# A minibinder for hagfish phosphoethanolamine N-methyltransferase

A tryptophan presents its broad ring from a strand of the target, phosphoethanolamine N-methyltransferase from *Eptatretus burgeri*, close to where a strand of the binder pairs with the target's sheet. The binder has 92 residues, and the target sequence may represent a single domain. All structures and binding outcomes here are computed predictions, not laboratory measurements.

Target: MRDFPENTFDVVYSQDAILYTMDKFSLFQKFHRWLKPTGRFIMCDFCCGEKPWSEEFQKFADQSGYILWTLSAMAKSLQDAGFAEVHVTDLNQEMVKSMNNYLKYFNDNQAEFVKNFSQAEYDDFVRIWKFREMALEANYYSWGLFEGKKNLL

Starting binder: SLEERLKKAFPPDIPNPKILILIRTSGDFFEPFFPPHNEFLKAFFKQVIKQPGARIVIVIPKADPEFVKKLLKKLAKKVPKGRRPKVQFIIL

Structure prediction before any mutation:
């Protein structure tokens, strides 16, 4: 990840950018340092529910290479990095709606997809998306909005 | 609504704000690029373009950034020419 000078940005916005990052805390420290004293961050990212997970979800996480933290662990790490007024919103329901819309799009366009790829690839793609939707509905998987300020006023 | 949430999170009017945007920093697959991502990104950019002279640095993987470029161009058309954001892409 490229480094930037401290006190440079008024806003840092991150969207699904850190789900592969092992050392998220170090990255949050960089976000905090890069922000001006009056700066804020806004982040949306995939998270997980509390353990225990189903065997299927554990396999999904292992195979994906995703480094998933809970919403609360993400929030605590942001607080530990020095952010003030950290707020967390669980956007699970919004993500489920979007996954349903995407599944409908694939269903409506199955013939075009199979024409360019294969039926096997289409079936696998749909299976993976349906699994993600079920994992969101079961609260093993989630999508969160995180907000905070570099400093109190 | 999503736009109202992002409006609250966005700081008050700041002249010529510098904004860092990170969109999936590593990935060899477009899977996380969903409609929710589009709606959130679009809503966020709507707040950004209200700030005159915004300077935006976008960090994005080698995956095709054309969606983001098209979205910014579409939104920027609603802004007077002298107030449009200046955008720099950093492709990883």
């Amino acid at each position: 990840m490229r480094d930037f000078p401290e006190n440079t940005f008024d806003v840092v916005y991150s969207q699904d950018a850190i789900l592969y990052t092992m050392d998220k805390f170090s990255l949050f420290q960089k976000f905090h340092r890069w922000l001006k004293p009056t700066g804020r961050f806004i982040m949306c990212d995939f998270c997980c529910g509390e353990k225990p997970w189903s065997e299927e979800f554990q396999k999904f996480a292992d195979q994906s290479g995703y480094i998933l933290w809970t919403l609360s662990a993400m929030a605590k790490s942001l607080q530990d990095a020095g952010f003030a007024e950290v707020h967390v919103t669980d956007l699970n329901q919004e993500m489920v709606k979007s996954m349903n819309n995407y599944l409908k799009y694939f269903n409506d366009n199955q013939a075009e997809f199979v024409k360019n790829f294969s039926q096997a690839e289409y079936d696998d793609f749909v299976r993976i998306w349906k699994f993600r939707e079920m994992a969101l509905e079961a609260n093993y998987y989630s999508w969160g909005l995180f907000e905070g300020k570099k400093n109190l006023l | 609504s999503l736009e109202e949430r992002l409006k609250k999170a966005f700081p008050p009017d700041i002249p010529n704000p510098k904004i860092l945007i990170l969109i999936r920093t590593s990935g060899d697959f477009f899977e996380p690029f969903f409609p929710p991502h589009n709606e959130f990104l679009k809503a966020f950019f709507k707040q950004v373009i209200k700030q005159p002279g915004a300077r935006i640095v976008i960090v994005i993987p080698k995956a095709d950034p054309e969606f983001v470029k098209k979205l910014l161009k579409k939104l920027a058309k609603k802004v007077p020419k002298g107030r449009r954001p200046k955008v720099q892409f950093i492709i990883l």

That tryptophan is target Trp143. Replacements are always in the binder, and each mutant is compared with the parent sequence, meaning the best design so far.

## The surface around Trp143

Ala9Leu, Phe10Ala and Phe40Arg together weaken the modelled interaction. Binder Leu9 adds contact with target Leu145, but Ala10 loses target Val11. In the second helix, Arg40 keeps target Trp143 and trades Cys44 for a salt bridge to Asp16. The new charge pair may not repay the lost nonpolar contact.

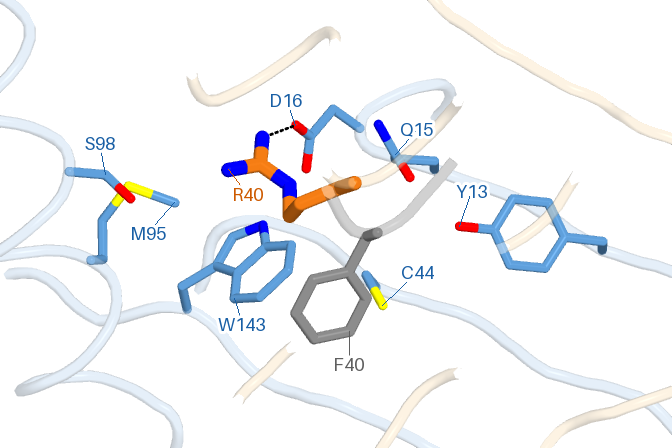
Phe40Arg is shown with the old side chain in gray, the new in orange, and target residues including Asp16, Cys44 and Trp143 in blue. Here and below, any dashes link polar atoms that lie close in one sampled model; the discussion ignores those that don't recur across predictions.

Pro12Asp, Ile23Thr and Phe34Val leave predicted binding about the same. These positions have at most glancing contact before and after, which may explain the tolerance, although binder Arg24 loses its backbone hydrogen bond to target Gln15.

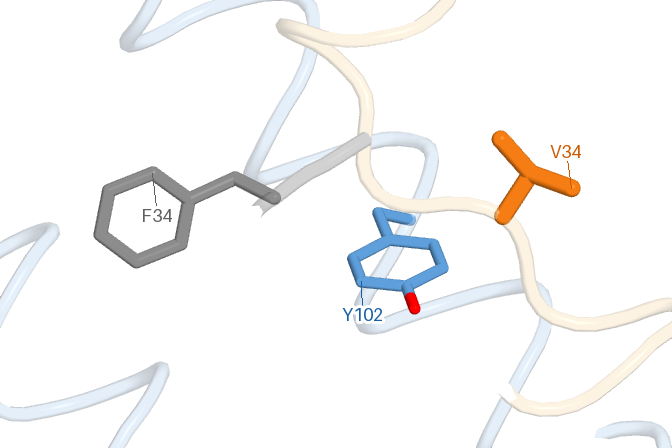
Phe34Val appears near target Tyr102, with the old binder laid onto the new pose.

With Ile19Val, Ile23Thr and His37Ala, the modelled interaction hardly changes. Binder Val19 still meets target Val11. Removing the histidine ring costs contact with target Trp143 and a hydrogen bond to Asp16, while binder Thr23 gains one to the target's Gln15 backbone, perhaps compensating.

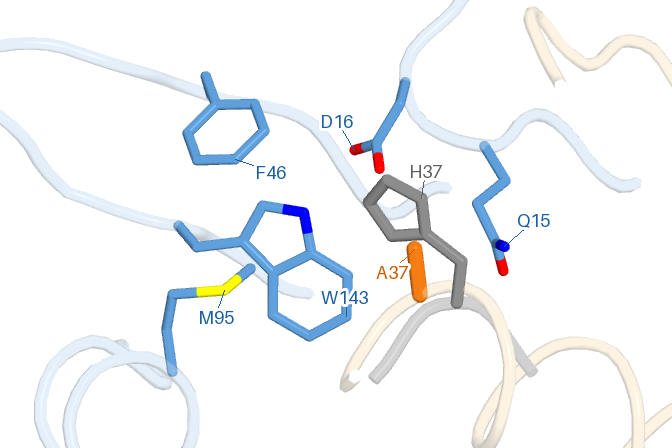
His37Ala is shown among target Gln15, Asp16 and Trp143.

## The paired strand and neighbouring loops

The mutant carrying Ile14Phe, Leu20Ile and Phe44Tyr is predicted to bind more weakly. Binder position 20, on the first strand, still sits against a hydrophobic cluster of target Phe4, Phe9, Val12 and Trp34. Positions 14 and 44 keep target Asp10 and Tyr13 respectively, so the contacts do not explain the decline.

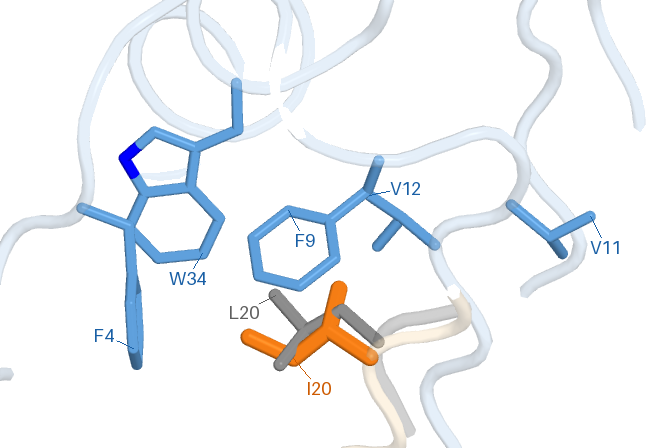
Leu20Ile faces target Phe4, Phe9, Val12 and Trp34.

Ile14Gln, Pro35Glu and His37Ala are expected to make little difference. Binder Gln14 exchanges contact with target Asp10 for a hydrogen bond to Thr38, and binder Glu35 stays against target Tyr102. The histidine's bond to target Asp16 disappears again, suggesting that it is dispensable.

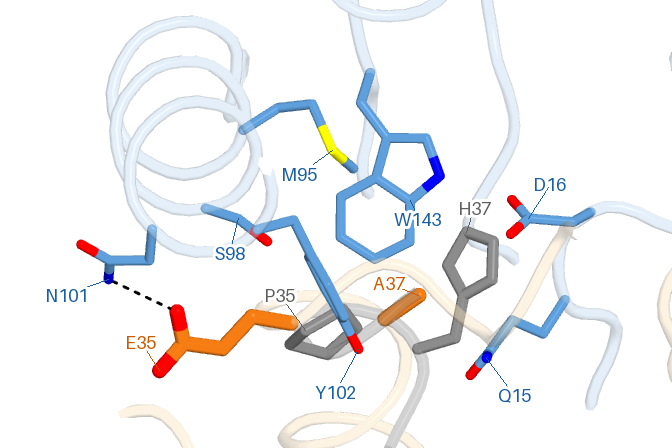
His37Ala and Pro35Glu appear with target Asp16, Tyr102 and Trp143.

Predicted binding holds steady with Leu20Tyr, Pro36Gln and Phe40Leu. Binder Tyr20 preserves the strand pairing and reaches target Phe31, which binder Leu22 relinquishes. Binder Gln36 moves from target Met95 and Ser98 to Tyr102, while binder Leu40 retains target Cys44 and Trp143. Apparently position 20 can accommodate a ring, and position 40 can manage without one.

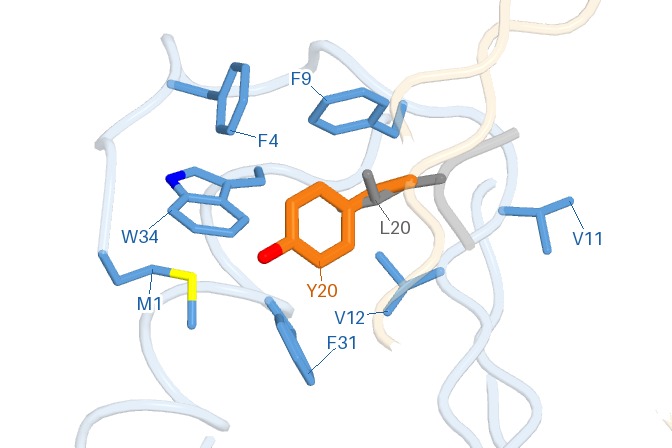
Leu20Tyr is drawn with target Phe4, Phe9, Phe31 and Trp34.

Phe34Glu, Pro35Glu and Phe44Leu have little effect on the modelled interaction. Both loop positions keep their previous degree of contact with target Tyr102. Binder Leu44 rests on target Tyr13 as phenylalanine does, so a smaller hydrophobic group seems adequate.

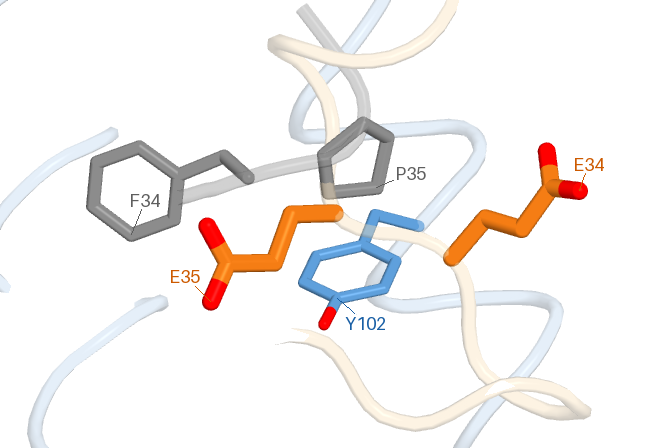
Phe34Glu and Pro35Glu lie near target Tyr102, with the old binder laid onto the new pose.

Leu20Glu, Arg24Lys and Gln88Lys are expected to hurt greatly. This mutant cannot be placed reliably on the target, so its contacts are unknown. A plausible cause is Glu20: keeping the strand in place would push a carboxylate, which prefers water, into the hydrophobic cluster. The other replacements may contribute.

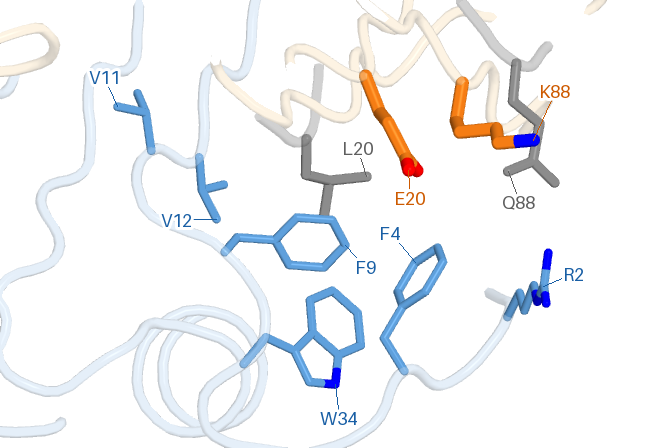
Leu20Glu and Gln88Lys are laid onto the earlier pose beside target Arg2, Phe4, Phe9 and Trp34.

## The second helix and the sheet beside it

Phe30Pro, Phe33Val and Phe40His make the modelled interaction stronger, and this mutant becomes the parent sequence. Binder positions 30 and 33, previously without stable partners, now meet target Phe117 and Glu112 respectively. Binder His40 keeps target Trp143 and exchanges Cys44 for Met95. A compact, polar ring may suit this partly polar surface, though the loop replacements could equally be responsible.

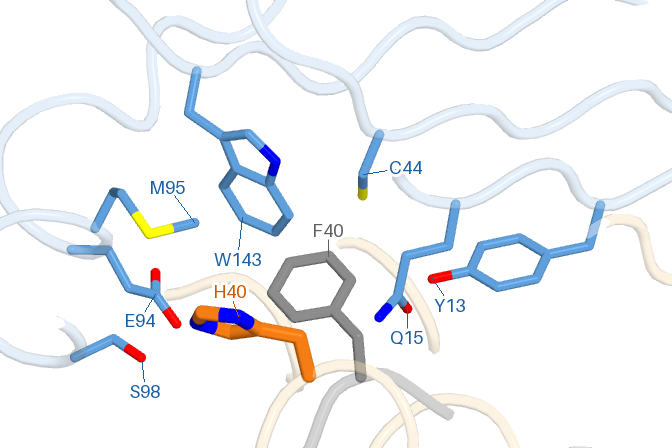
Phe40His is shown with target Cys44, Met95, Ser98 and Trp143.

Combining Leu20Phe, Leu22Ala and Ile23Ala gives a far weaker modelled interaction. The binder shifts, and positions 20 and 22 lose their backbone bonds to target Val11, Tyr13 and Gln15. Since tyrosine is tolerated at 20, suspicion falls more on shortening the other side chains, especially Leu22, which in the parent sequence touches target Met1, Ser14 and Phe31.

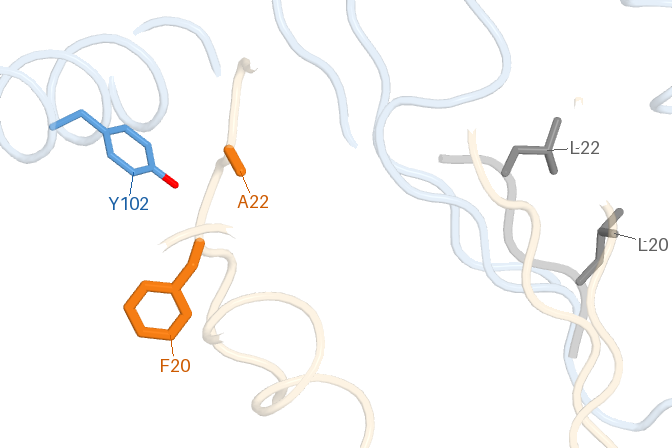
Leu22Ala and Leu20Phe appear with target Tyr102, with the old binder laid onto the new pose.

With Ser1Asn, Phe10Ile and Leu22Trp, the design is predicted to bind more weakly. Binder Trp22 keeps the strand pairing and reaches target Leu27 and Trp34 but loses Met1. Binder Ile10 only grazes target Val11, and Asn1 has no stable partner. Either the bulk at 22 or the looser contact at 10 could be the cost.

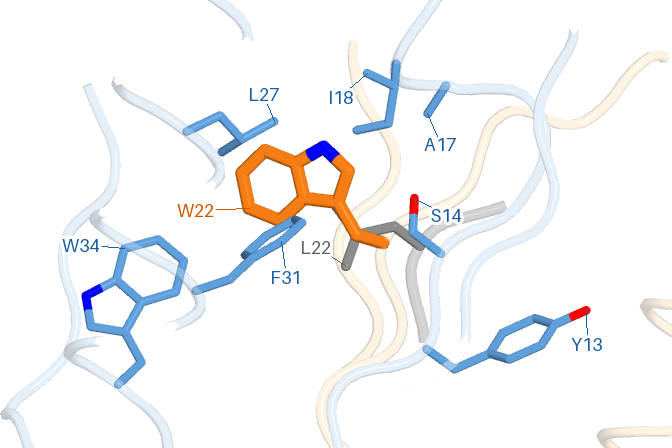
Leu22Trp sits among target Ser14, Leu27, Phe31 and Trp34.

Ile19Val, Pro36Arg and His40Tyr are expected to hurt. Binder Val19 retains target Val11, but neighbouring Lys18 loses its backbone bond to that residue. Binder Arg36 switches from target Tyr105 to Tyr102, and binder Tyr40 keeps target Trp143 without Met95. The larger ring may fit less well than histidine.

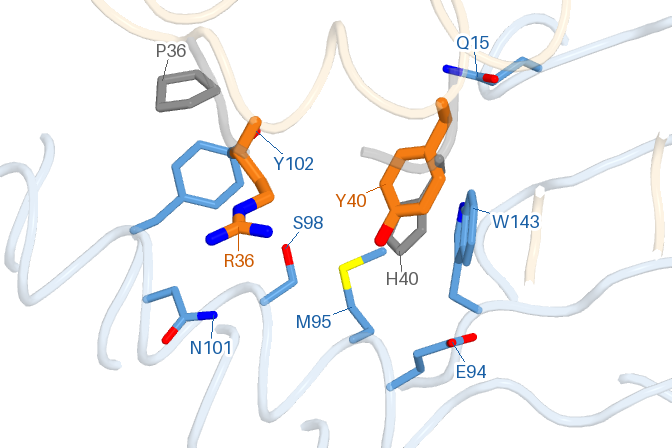
His40Tyr and Pro36Arg are drawn with target Met95, Tyr102 and Trp143.

## The first helix and the ends of the paired strand

The mutant with Lys8Leu, Lys18Arg and Pro35Asn is predicted to bind more tightly and becomes the parent sequence. Binder position 8 goes from brushing target Arg40 to hydrogen bonding with it through the backbone. Binder Arg18 preserves the strand pairing while losing target Thr8, and binder Asn35 moves from target Tyr105 to Tyr102. Binder His40 also gains a hydrogen bond to target Ser98. These bonds suggest better seating, which cannot be credited to one replacement.

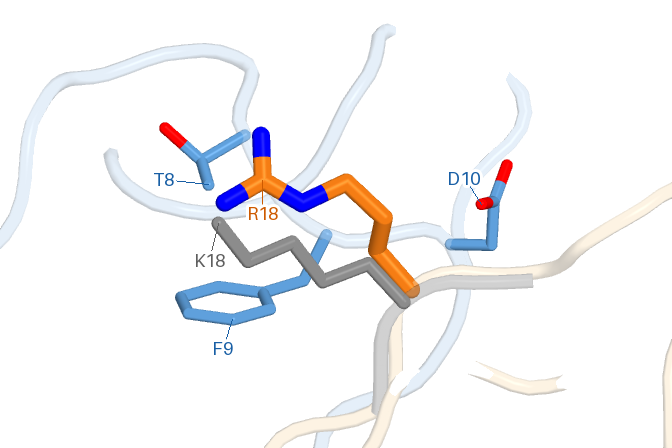
Lys18Arg lies beside target Thr8, Phe9 and Asp10.

The modelled interaction gets weaker with Ile19Val, Arg24Gly and Gly53Asn. Binder Gly24 replaces arginine's loose contacts with a backbone bond to target Gln15, but binder Val19 only skims target Val11, and position 53 stays unengaged. Binder Leu2 loses target Leu91, Glu94 and Trp143, so a loosened first helix may outweigh the new bond.

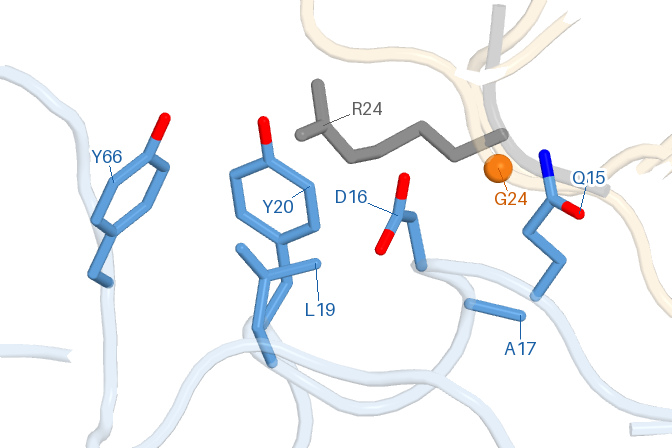
Arg24Gly is shown with target Gln15, Asp16, Tyr20 and Tyr66.

Leu8Arg, Phe10Ile and Arg24Gly sharply weaken predicted binding. Binder Gly24 again bonds to target Gln15, but binder Ile10 leaves target Val11, and positions 8 and 9 lose their backbone bonds to target Arg40. Binder Leu2 also loses target Glu94 and Trp143. The first helix and its following loop seem to be losing their hold.

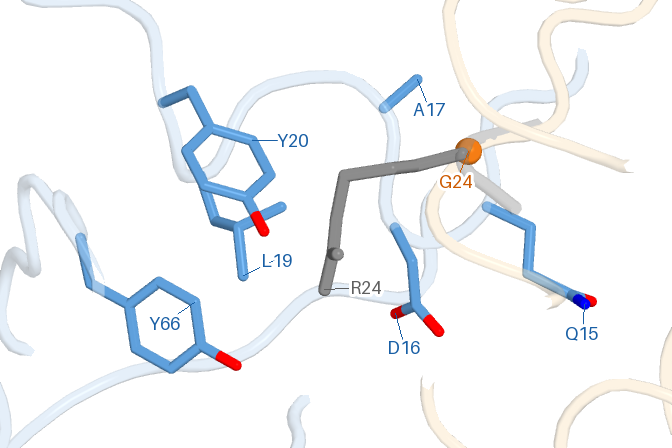
Arg24Gly appears beside target Gln15, Ala17, Leu19 and Tyr20.

## The flanking loops

Pro17Leu, Ser26Val and Pro36Arg are expected to hurt binding. Binder Leu17 keeps target Asp10, while positions 26 and 36 lack stable partners before and after. Binder His37 gains hydrogen bonds to target Tyr102 and Tyr105, but binder Ile14 and Asn35 lose target Asp10 and Tyr102 respectively. Removing prolines may let the loops rearrange unfavorably.

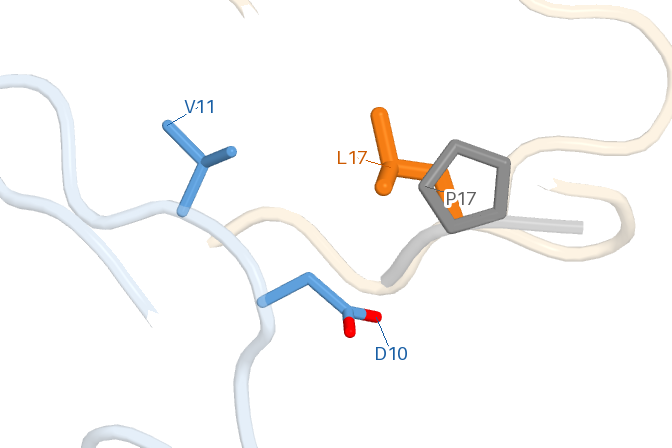
Pro17Leu is drawn beside target Asp10 and Val11.

Ile19Val, Ser26Val and Asn35Arg yield a weaker modelled interaction. Binder Val19 still touches target Val11, and position 26 remains unengaged. Binder Arg35 gives up target Tyr102 for a faint contact with Tyr105, and binder His40 loses target Met95. A disturbance around the second helix is one possible explanation.

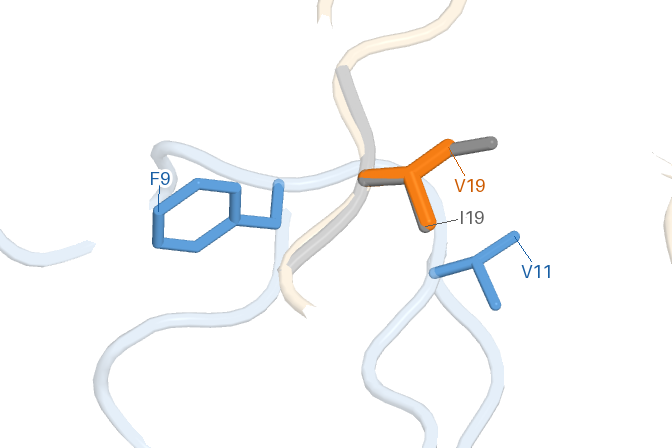
Ile19Val is shown with target Phe9 and Val11.

## The whole interface

The best design carries Phe30Pro, Phe33Val and Phe40His together with Lys8Leu, Lys18Arg and Pro35Asn. It is predicted to bind far more tightly than the starting binder, and its interface is modelled with confidence.

Final binder: SLEERLKLAFPPDIPNPRILILIRTSGDFPEPVFNPHNEHLKAFFKQVIKQPGARIVIVIPKADPEFVKKLLKKLAKKVPKGRRPKVQFIIL

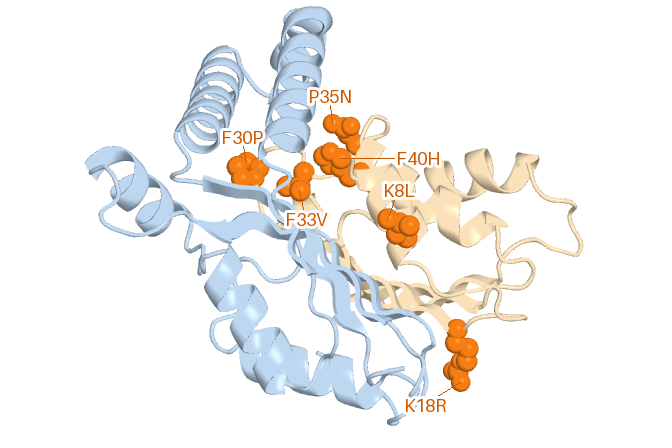
The final complex shows the target in pale blue and the binder in pale orange, with side chains that differ from the start as orange spheres.

Because every mutant combines replacements, preferences at single positions are inferences. The predictions favor a binder strand whose positions 18, 20 and 22 pair with the target backbone from Asp10 to Gln15. Leucine suits both 20 and 22, with tyrosine tolerated at 20. Mutants with glutamate, isoleucine or phenylalanine at 20, or alanine or tryptophan at 22, are predicted to bind more weakly. Isoleucine is the safer choice at 19.

Around the first helix, the predictions favor binder Leu2 against target Trp143, backbone bonds from positions 8 and 9 to target Arg40, and binder Phe10 against target Val11. In and near the second helix, they favor histidine at 40, where it can touch target Trp143 and Met95 while hydrogen bonding to Ser98, a hydrophobic phenylalanine or leucine at 44 against target Tyr13, and asparagine at 35 against target Tyr102. Binder positions 34 and 37 appear more forgiving.

The predictions argue against arginine at binder positions 35, 36 or 40, and against replacing Phe10 or Arg24, although the contacts leave the role of Arg24 unclear. Above all, they favor keeping the paired strand intact and its hydrophobic face free of charge.